Mutating a nanobody against a Bradyrhizobium Omp19 domain protein

The target is an alkaline proteinase inhibitor/outer membrane lipoprotein Omp19 domain-containing protein from Bradyrhizobium, or possibly one domain of it: MAGTWSGAGSVTLDDGSSERIRCRATYHVGGPRMTMNLTCASDAYKFNLAADVQAEGSAVSGNWSESSRNVNGSLEGRGGGGNFQVVASAPGFNADISMRTSGNRQSVTIRADSQFRGANITLSK

The starting binder is a nanobody: QLQLVESGGGLVQAGGSMRLSCAASRNIEDDIVGWHRQAPGKQRELVAKILERGIKYADSVKGRFTISRDNTKNTVYLQMNSLKVEDTAVYYCAAARIFGREPYWGQGTQVTVSS

The predicted pose of the binder on its target:
Amino acid sequence: MAGTWSGAGSVTLDDGSSERIRCRATYHVGGPRMTMNLTCASDAYKFNLAADVQAEGSAVSGNWSESSRNVNGSLEGRGGGGNFQVVASAPGFNADISMRTSGNRQSVTIRADSQFRGANITLSK
Amino acid sequence: QLQLVESGGGLVQAGGSMRLSCAASRNIEDDIVGWHRQAPGKQRELVAKILERGIKYADSVKGRFTISRDNTKNTVYLQMNSLKVEDTAVYYCAAARIFGREPYWGQGTQVTVSS
Repeated sequence: MAGTWSGAGSVTLDDGSSERIRCRATYHVGGPRMTMNLTCASDAYKFNLAADVQAEGSAVSGNWSESSRNVNGSLEGRGGGGNFQVVASAPGFNADISMRTSGNRQSVTIRADSQFRGANITLSK
Repeated sequence: QLQLVESGGGLVQAGGSMRLSCAASRNIEDDIVGWHRQAPGKQRELVAKILERGIKYADSVKGRFTISRDNTKNTVYLQMNSLKVEDTAVYYCAAARIFGREPYWGQGTQVTVSS
């Protein structure tokens, strides 16, 4: 999972519209700790995301931030072996995030109850 | 907390022009802002919205309506040209953060287009 990944996907907004995004992700893994930096952009939006998570068994917890908008929040859920099912939370915002990693390919699905409704992203290394 | 107050509505003849204003109680530079409208007996529909980059219009108003924002006045505008009777509706201003769950709405301003 560690290393630099790139790919594309789409974001869905509250009006049902979709926008194509391109993303780069960098993962650092050290024992039970993982950090992520993810930059995504579309014609309309730019996202600069960071996460720092720790595992105890299959339980995962940590923090995330989005620096373009100064949003900070928490992550909780389950994961291991490059597969995660977590909830990202911040004031007034919740998102379910599913990540599946297989070899040099990774899919990320996000569903949220905000003006940002979700994203589907495919990354490769 | 955010308050939005629309103004500029009224009666206008078909083919005419009108500009709506939406005054915000705080800076809305980082919000997704836009205009919606609701005709009698119909659901509220998007008219125009300003995204972080770019603008979206409903197909029914493309080429006739222009949305703009003046961040120094915390104000959003809707310039409506070539008005049609079917543009008759209450027009609502809206603002939301992309990671915010609920948008803020104004009280609405009536636009009536007579033939």

The target site mixes aromatic residues (Y45, F47, F93, F116) with charged ones (D15, E66, R69, D113), and offers loop backbone at A44 and Q115. The starting binder meets it with its CDR2 and CDR3 loops. Numbering runs sequentially along each chain, not by an antibody scheme. Structures and binding changes alike come from a model's prediction of each interface, not from measurement. Each step mutates the working design, the best one so far.

Step 1. As a result of F99I, predicted affinity decreases sharply. The binder's F99, in CDR3, lies against target F47, E66, R69, F93 and F116. With isoleucine the model cannot place the binder reliably, perhaps because a short, branched side chain cannot fill the space of a flat ring. F99 stays.

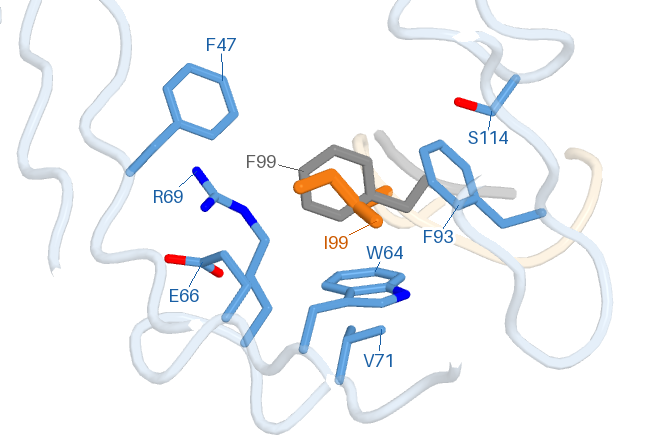
F99I near target F47, E66 and F93, with the old side chain gray, the new one orange and target residues blue. Dashes in these pictures mark polar contacts in a single prediction; the text goes by what most predictions agree on, which may be fewer bonds.

Step 2. For this binder, K56T is predicted to hinder binding severely. The CDR2 lysine forms a salt bridge with target E19, which a short, neutral threonine cannot replace. That loss may explain why no convincing complex emerges, and K56 stays.

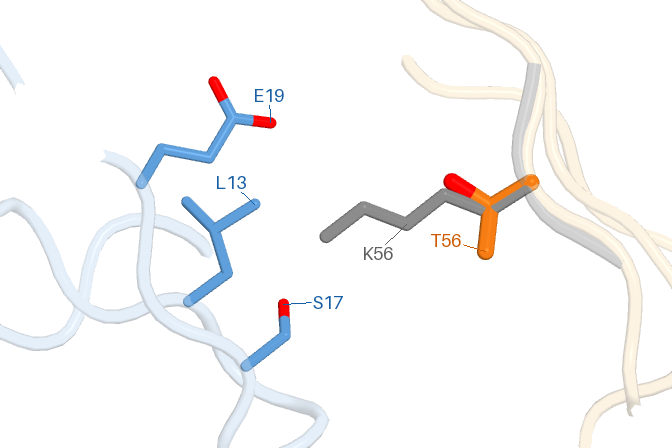
K56T laid onto the earlier design's pose, near target L13, S17 and E19.

Step 3. Predicted affinity after R101Y is greatly reduced. In CDR3, R101 pairs its charge with target D113 and bonds backbone to backbone with target G92. The variant's placement is uncertain, suggesting that a rigid, neutral ring is a poor partner for this acidic spot. The mutation is dropped.

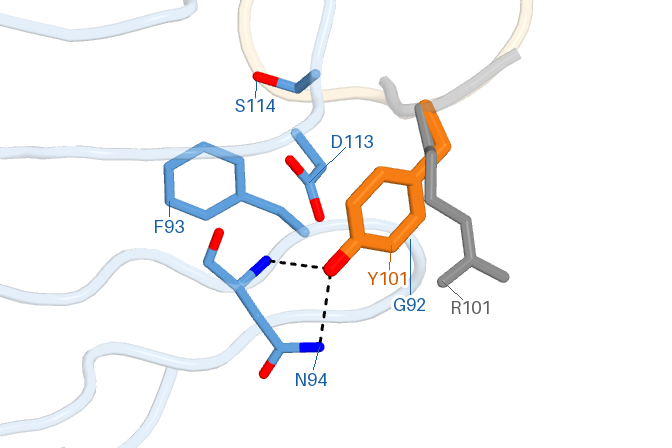
R101Y near target G92, N94 and D113.

Step 4. The change is F99Y, and the modelled hold on the target is tighter. Tyrosine keeps most of the ring's contacts, trades target F47 for V71, and adds a hydrogen bond to target E66. Its hydroxyl plausibly suits the polar edge of this aromatic pocket. F99Y enters the working design.

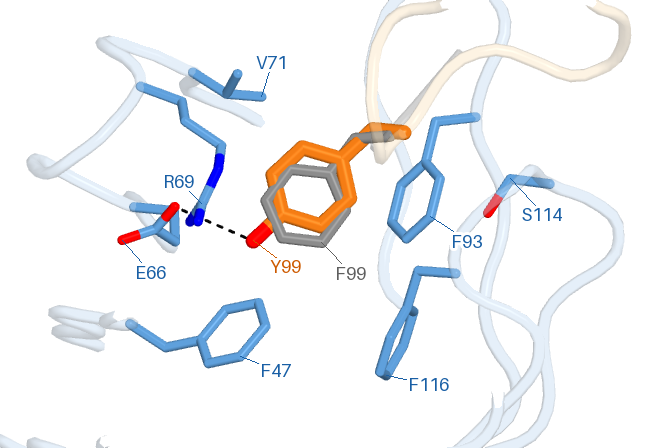
F99Y among target E66, V71, F93 and F116.

Step 5. If G100L is made, binding is expected to be much poorer. This CDR3 glycine bonds to the backbone of target Q115, whereas the leucine variant has no dependable binding position. A side chain may crowd that close approach or disfavor the loop's shape. G100 stays.

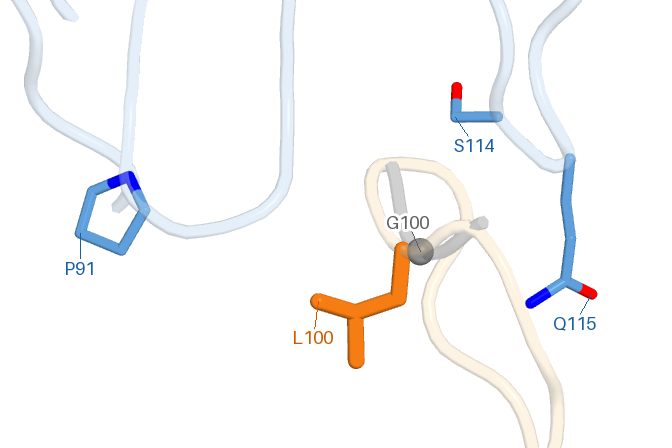
G100L near target P91, S114 and Q115.

Step 6. Computed affinity following R53T turns out lower. In CDR2, R53 rests on target D43 and A44 and hydrogen-bonds to the backbone of target S42, D43 and A44. Threonine touches only target Y45, and binder I32 and I98 lose contact with target Y45 and F47, respectively. Arginine's reach and hydrogen-bond donors seem to matter, and it is kept.

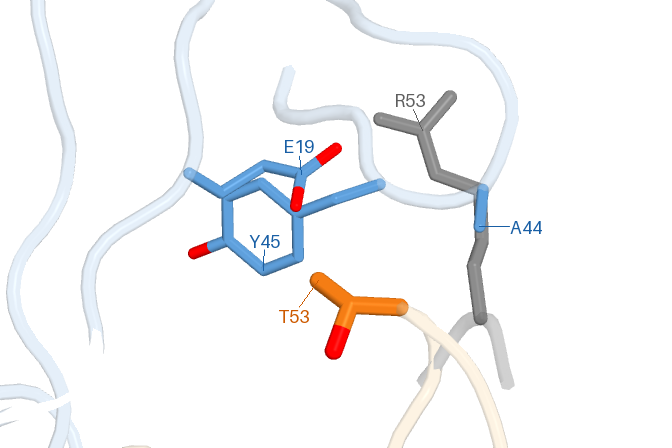
R53T near target E19, A44 and Y45, with the old binder laid onto the new pose.

Step 7. As a result of R53G, predicted affinity falls steeply. Glycine removes the side chain lying along target D43 and A44, and the model finds no trustworthy arrangement. Extra flexibility in CDR2 may compound the lost packing. R53 stays.

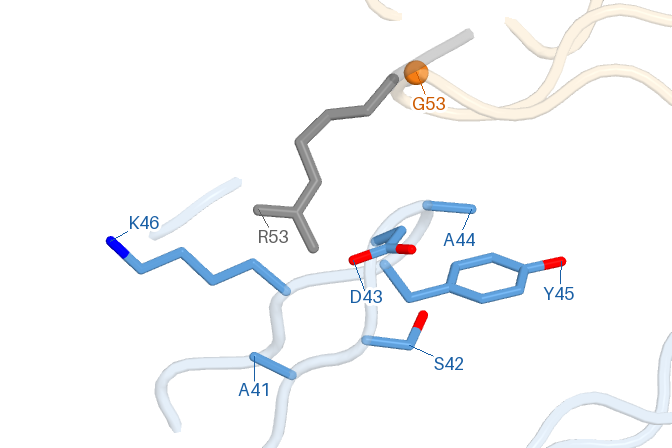
R53G beside target S42, D43 and A44.

Step 8. For this binder, A96Y is roughly neutral for predicted binding. The CDR3 tyrosine keeps alanine's contact with target Q115 and adds a hydrogen bond to target D14, but binder E52 loses its bond to the backbone of target K46. Gain and loss may cancel, and A96 is retained.

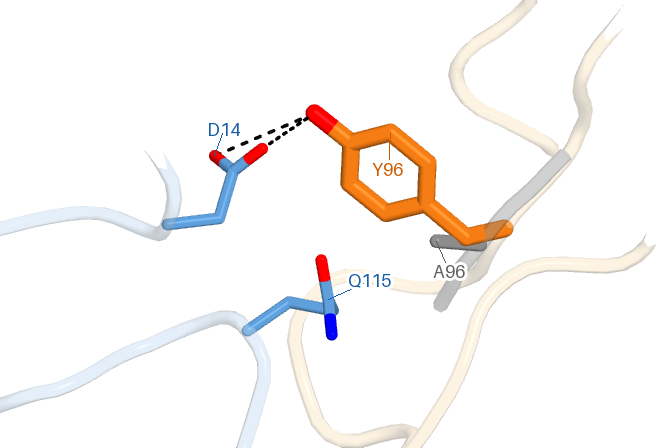
A96Y near target D14 and Q115.

Step 9. Modelled affinity after R53D is much reduced. Aspartate puts a short, negative side chain where arginine lies against target D43, so repulsion is a plausible cause, although the complex is too uncertain to show it. The working design keeps R53.

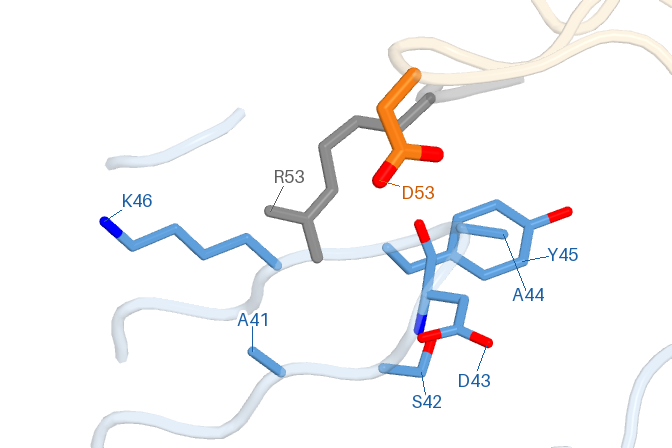
R53D laid onto the earlier design's pose, beside target S42, D43 and A44.

Step 10. With R97Q, the predicted hold is neither clearly tighter nor looser. Both side chains at this CDR3 position only graze target Q115, so there seems little direct contact to lose. The mutation is not carried forward.

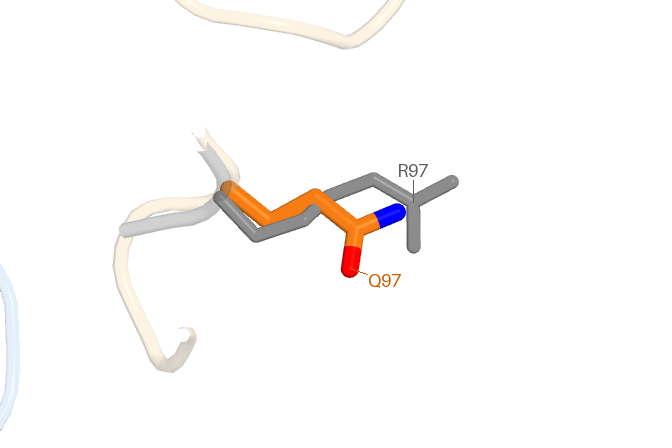
R97Q, with no target residue close enough to draw.

Step 11. If Y99H is made, binding is expected to be poorer. Histidine still meets target V71 and F93, but gives up the hydrogen bond to target E66 and the packing against target E66, R69 and F116. Binder E52 also loses its bond to target K46. The smaller ring apparently cannot span the pocket, and Y99 stays.

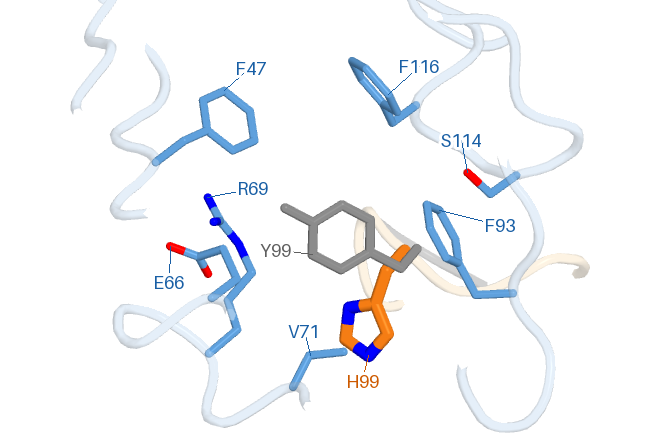
Y99H among target E66, V71, F93 and F116.

Step 12. Computed affinity following D30Y turns out higher. The CDR1 aspartate has no lasting target contact, while tyrosine lies against target R69, plausibly because aromatic rings pair well with arginine's flat charged group.

Other contacts shift too. Binder I32 moves from target Y45 to target D14 and Q115, binder R53 gains target Y45 but loses its bond to target D43, and binder Y99 leaves target F116. D30Y joins F99Y in the working design.

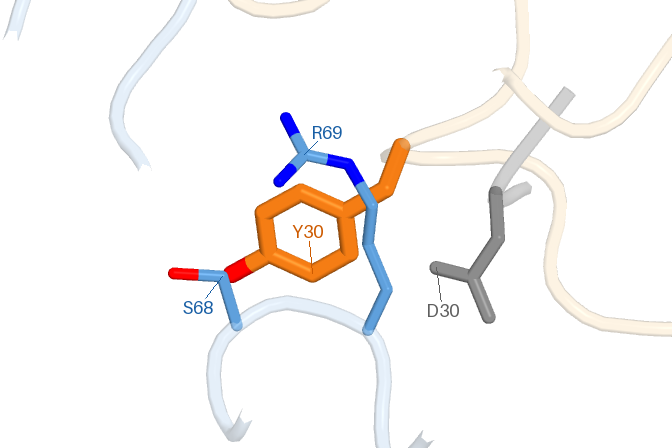
D30Y near target S68 and R69.

Step 13. As a result of G54L, predicted affinity holds about level. The CDR2 glycine only brushes target A44, while leucine packs against target Y45. Binder Y30, I98 and Y99 gain contacts, but binder L51 loses target A44, R53 its bond to target S42, and I32 its contact with target D14. This looks like an even trade, and G54 stays.

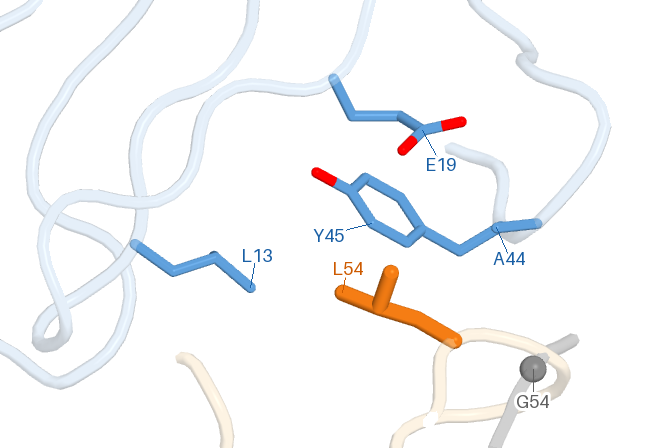
G54L near target L13, A44 and Y45.

Step 14. For the binder now carrying Y30, R97Q is again predicted to be about neutral. Either residue remains at the fringe of target Q115, and R97 is kept.

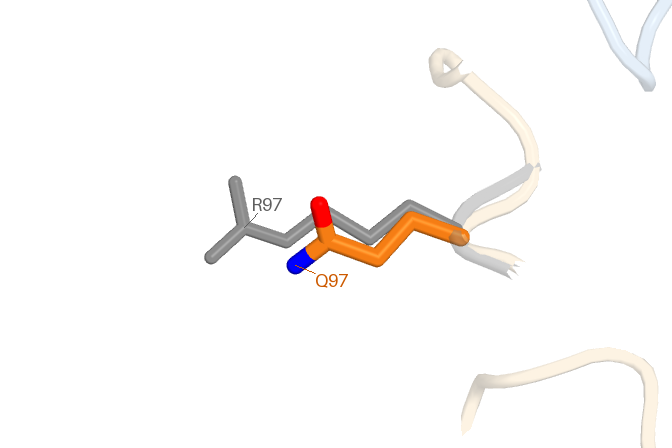
R97Q, with no target residue within drawing range.

Step 15. Predicted affinity after R101L is reduced. Leucine preserves the packing on target D113 and a backbone hydrogen bond to target Q115, but loses the salt bridge and hydrogen bond to target D113. Together with R101Y, this suggests that bulk cannot substitute for arginine's charged tip. R101 stays.

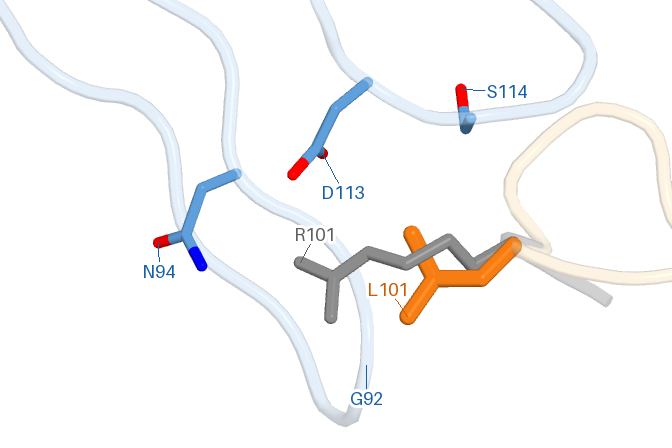
R101L near target G92, D113 and S114.

Step 16. The change is P103Y, and the modelled hold is tighter. The CDR3 proline hardly reaches target Q115, whereas tyrosine settles against it. The larger surface may help, as may release from proline's backbone constraint.

Binder Y30 gains a backbone hydrogen bond to target R69, I98 reaches target L13, and Y99 regains target F116. In exchange, binder I32 and K49 lose target D14, and binder L51 loses target A44. P103Y is carried forward.

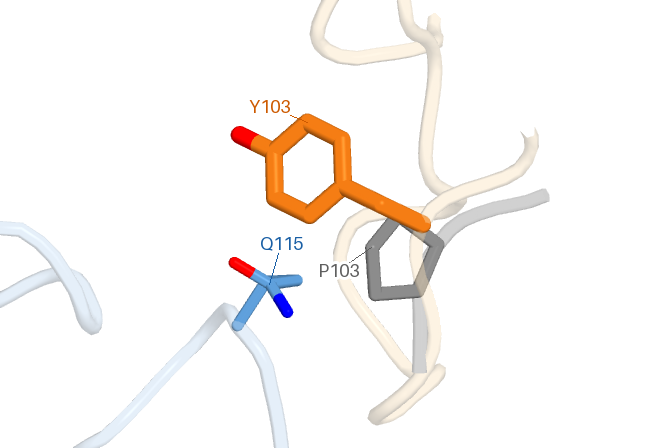
P103Y beside target Q115.

Step 17. If R97E is made, binding is expected to be poorer. Neither residue does more than skim target Q115. Binder I98 loses target L13, while binder I32 and K49 regain target D14 and binder R53 meets target Y45, so the contacts give no clear explanation. Since neutral glutamine is tolerated, added negative charge may be the problem. R97 stays.

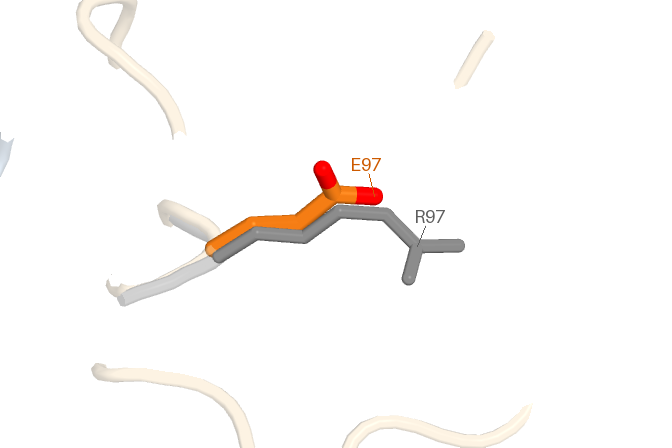
R97E, with no target residue near enough to show.

The best design overall is D30Y+F99Y+P103Y, which has a confidently modelled interface and is predicted to bind far better than the start: QLQLVESGGGLVQAGGSMRLSCAASRNIEYDIVGWHRQAPGKQRELVAKILERGIKYADSVKGRFTISRDNTKNTVYLQMNSLKVEDTAVYYCAAARIYGREYYWGQGTQVTVSS

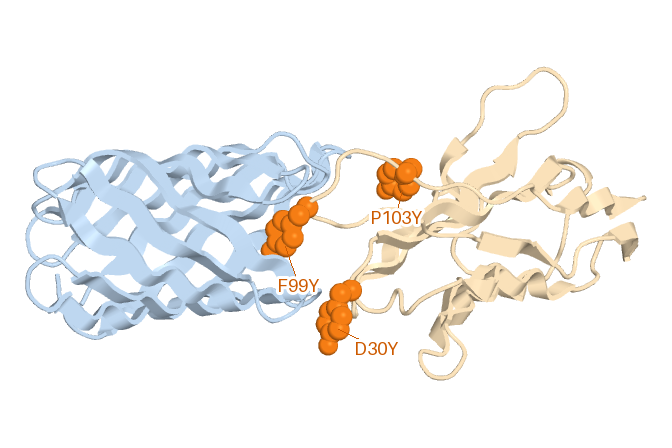
The final complex, with the target pale blue, the binder pale orange and the side chains of D30Y+F99Y+P103Y as orange spheres.

The predictions favor a binder whose CDR3 combines packing with backbone pairing. Binder I98 and G100 bond to the target backbone around Q115, and glycine is much preferred to leucine at 100. Position 99 does best with tyrosine, whose ring fills the aromatic pocket and whose hydroxyl can reach target E66. Position 101 favors arginine opposite target D113.

In CDR2, the predictions favor arginine at 53 along the target's A44 loop and lysine at 56, although the latter is tested only in the starting design and its salt bridge is absent from the final model. Binder K49 and E52 pair with target D15 and R69 but are untested. Tyrosines at binder positions 30 and 103 add packing against target R69 and Q115.

Extra bulk at binder 96 or 54 brings no clear predicted gain. The changes to avoid, on these predictions, are smaller side chains at 53 or 99, bulk at 100, loss of the positive residue at 56 or 101, and negative charge at 53 or 97.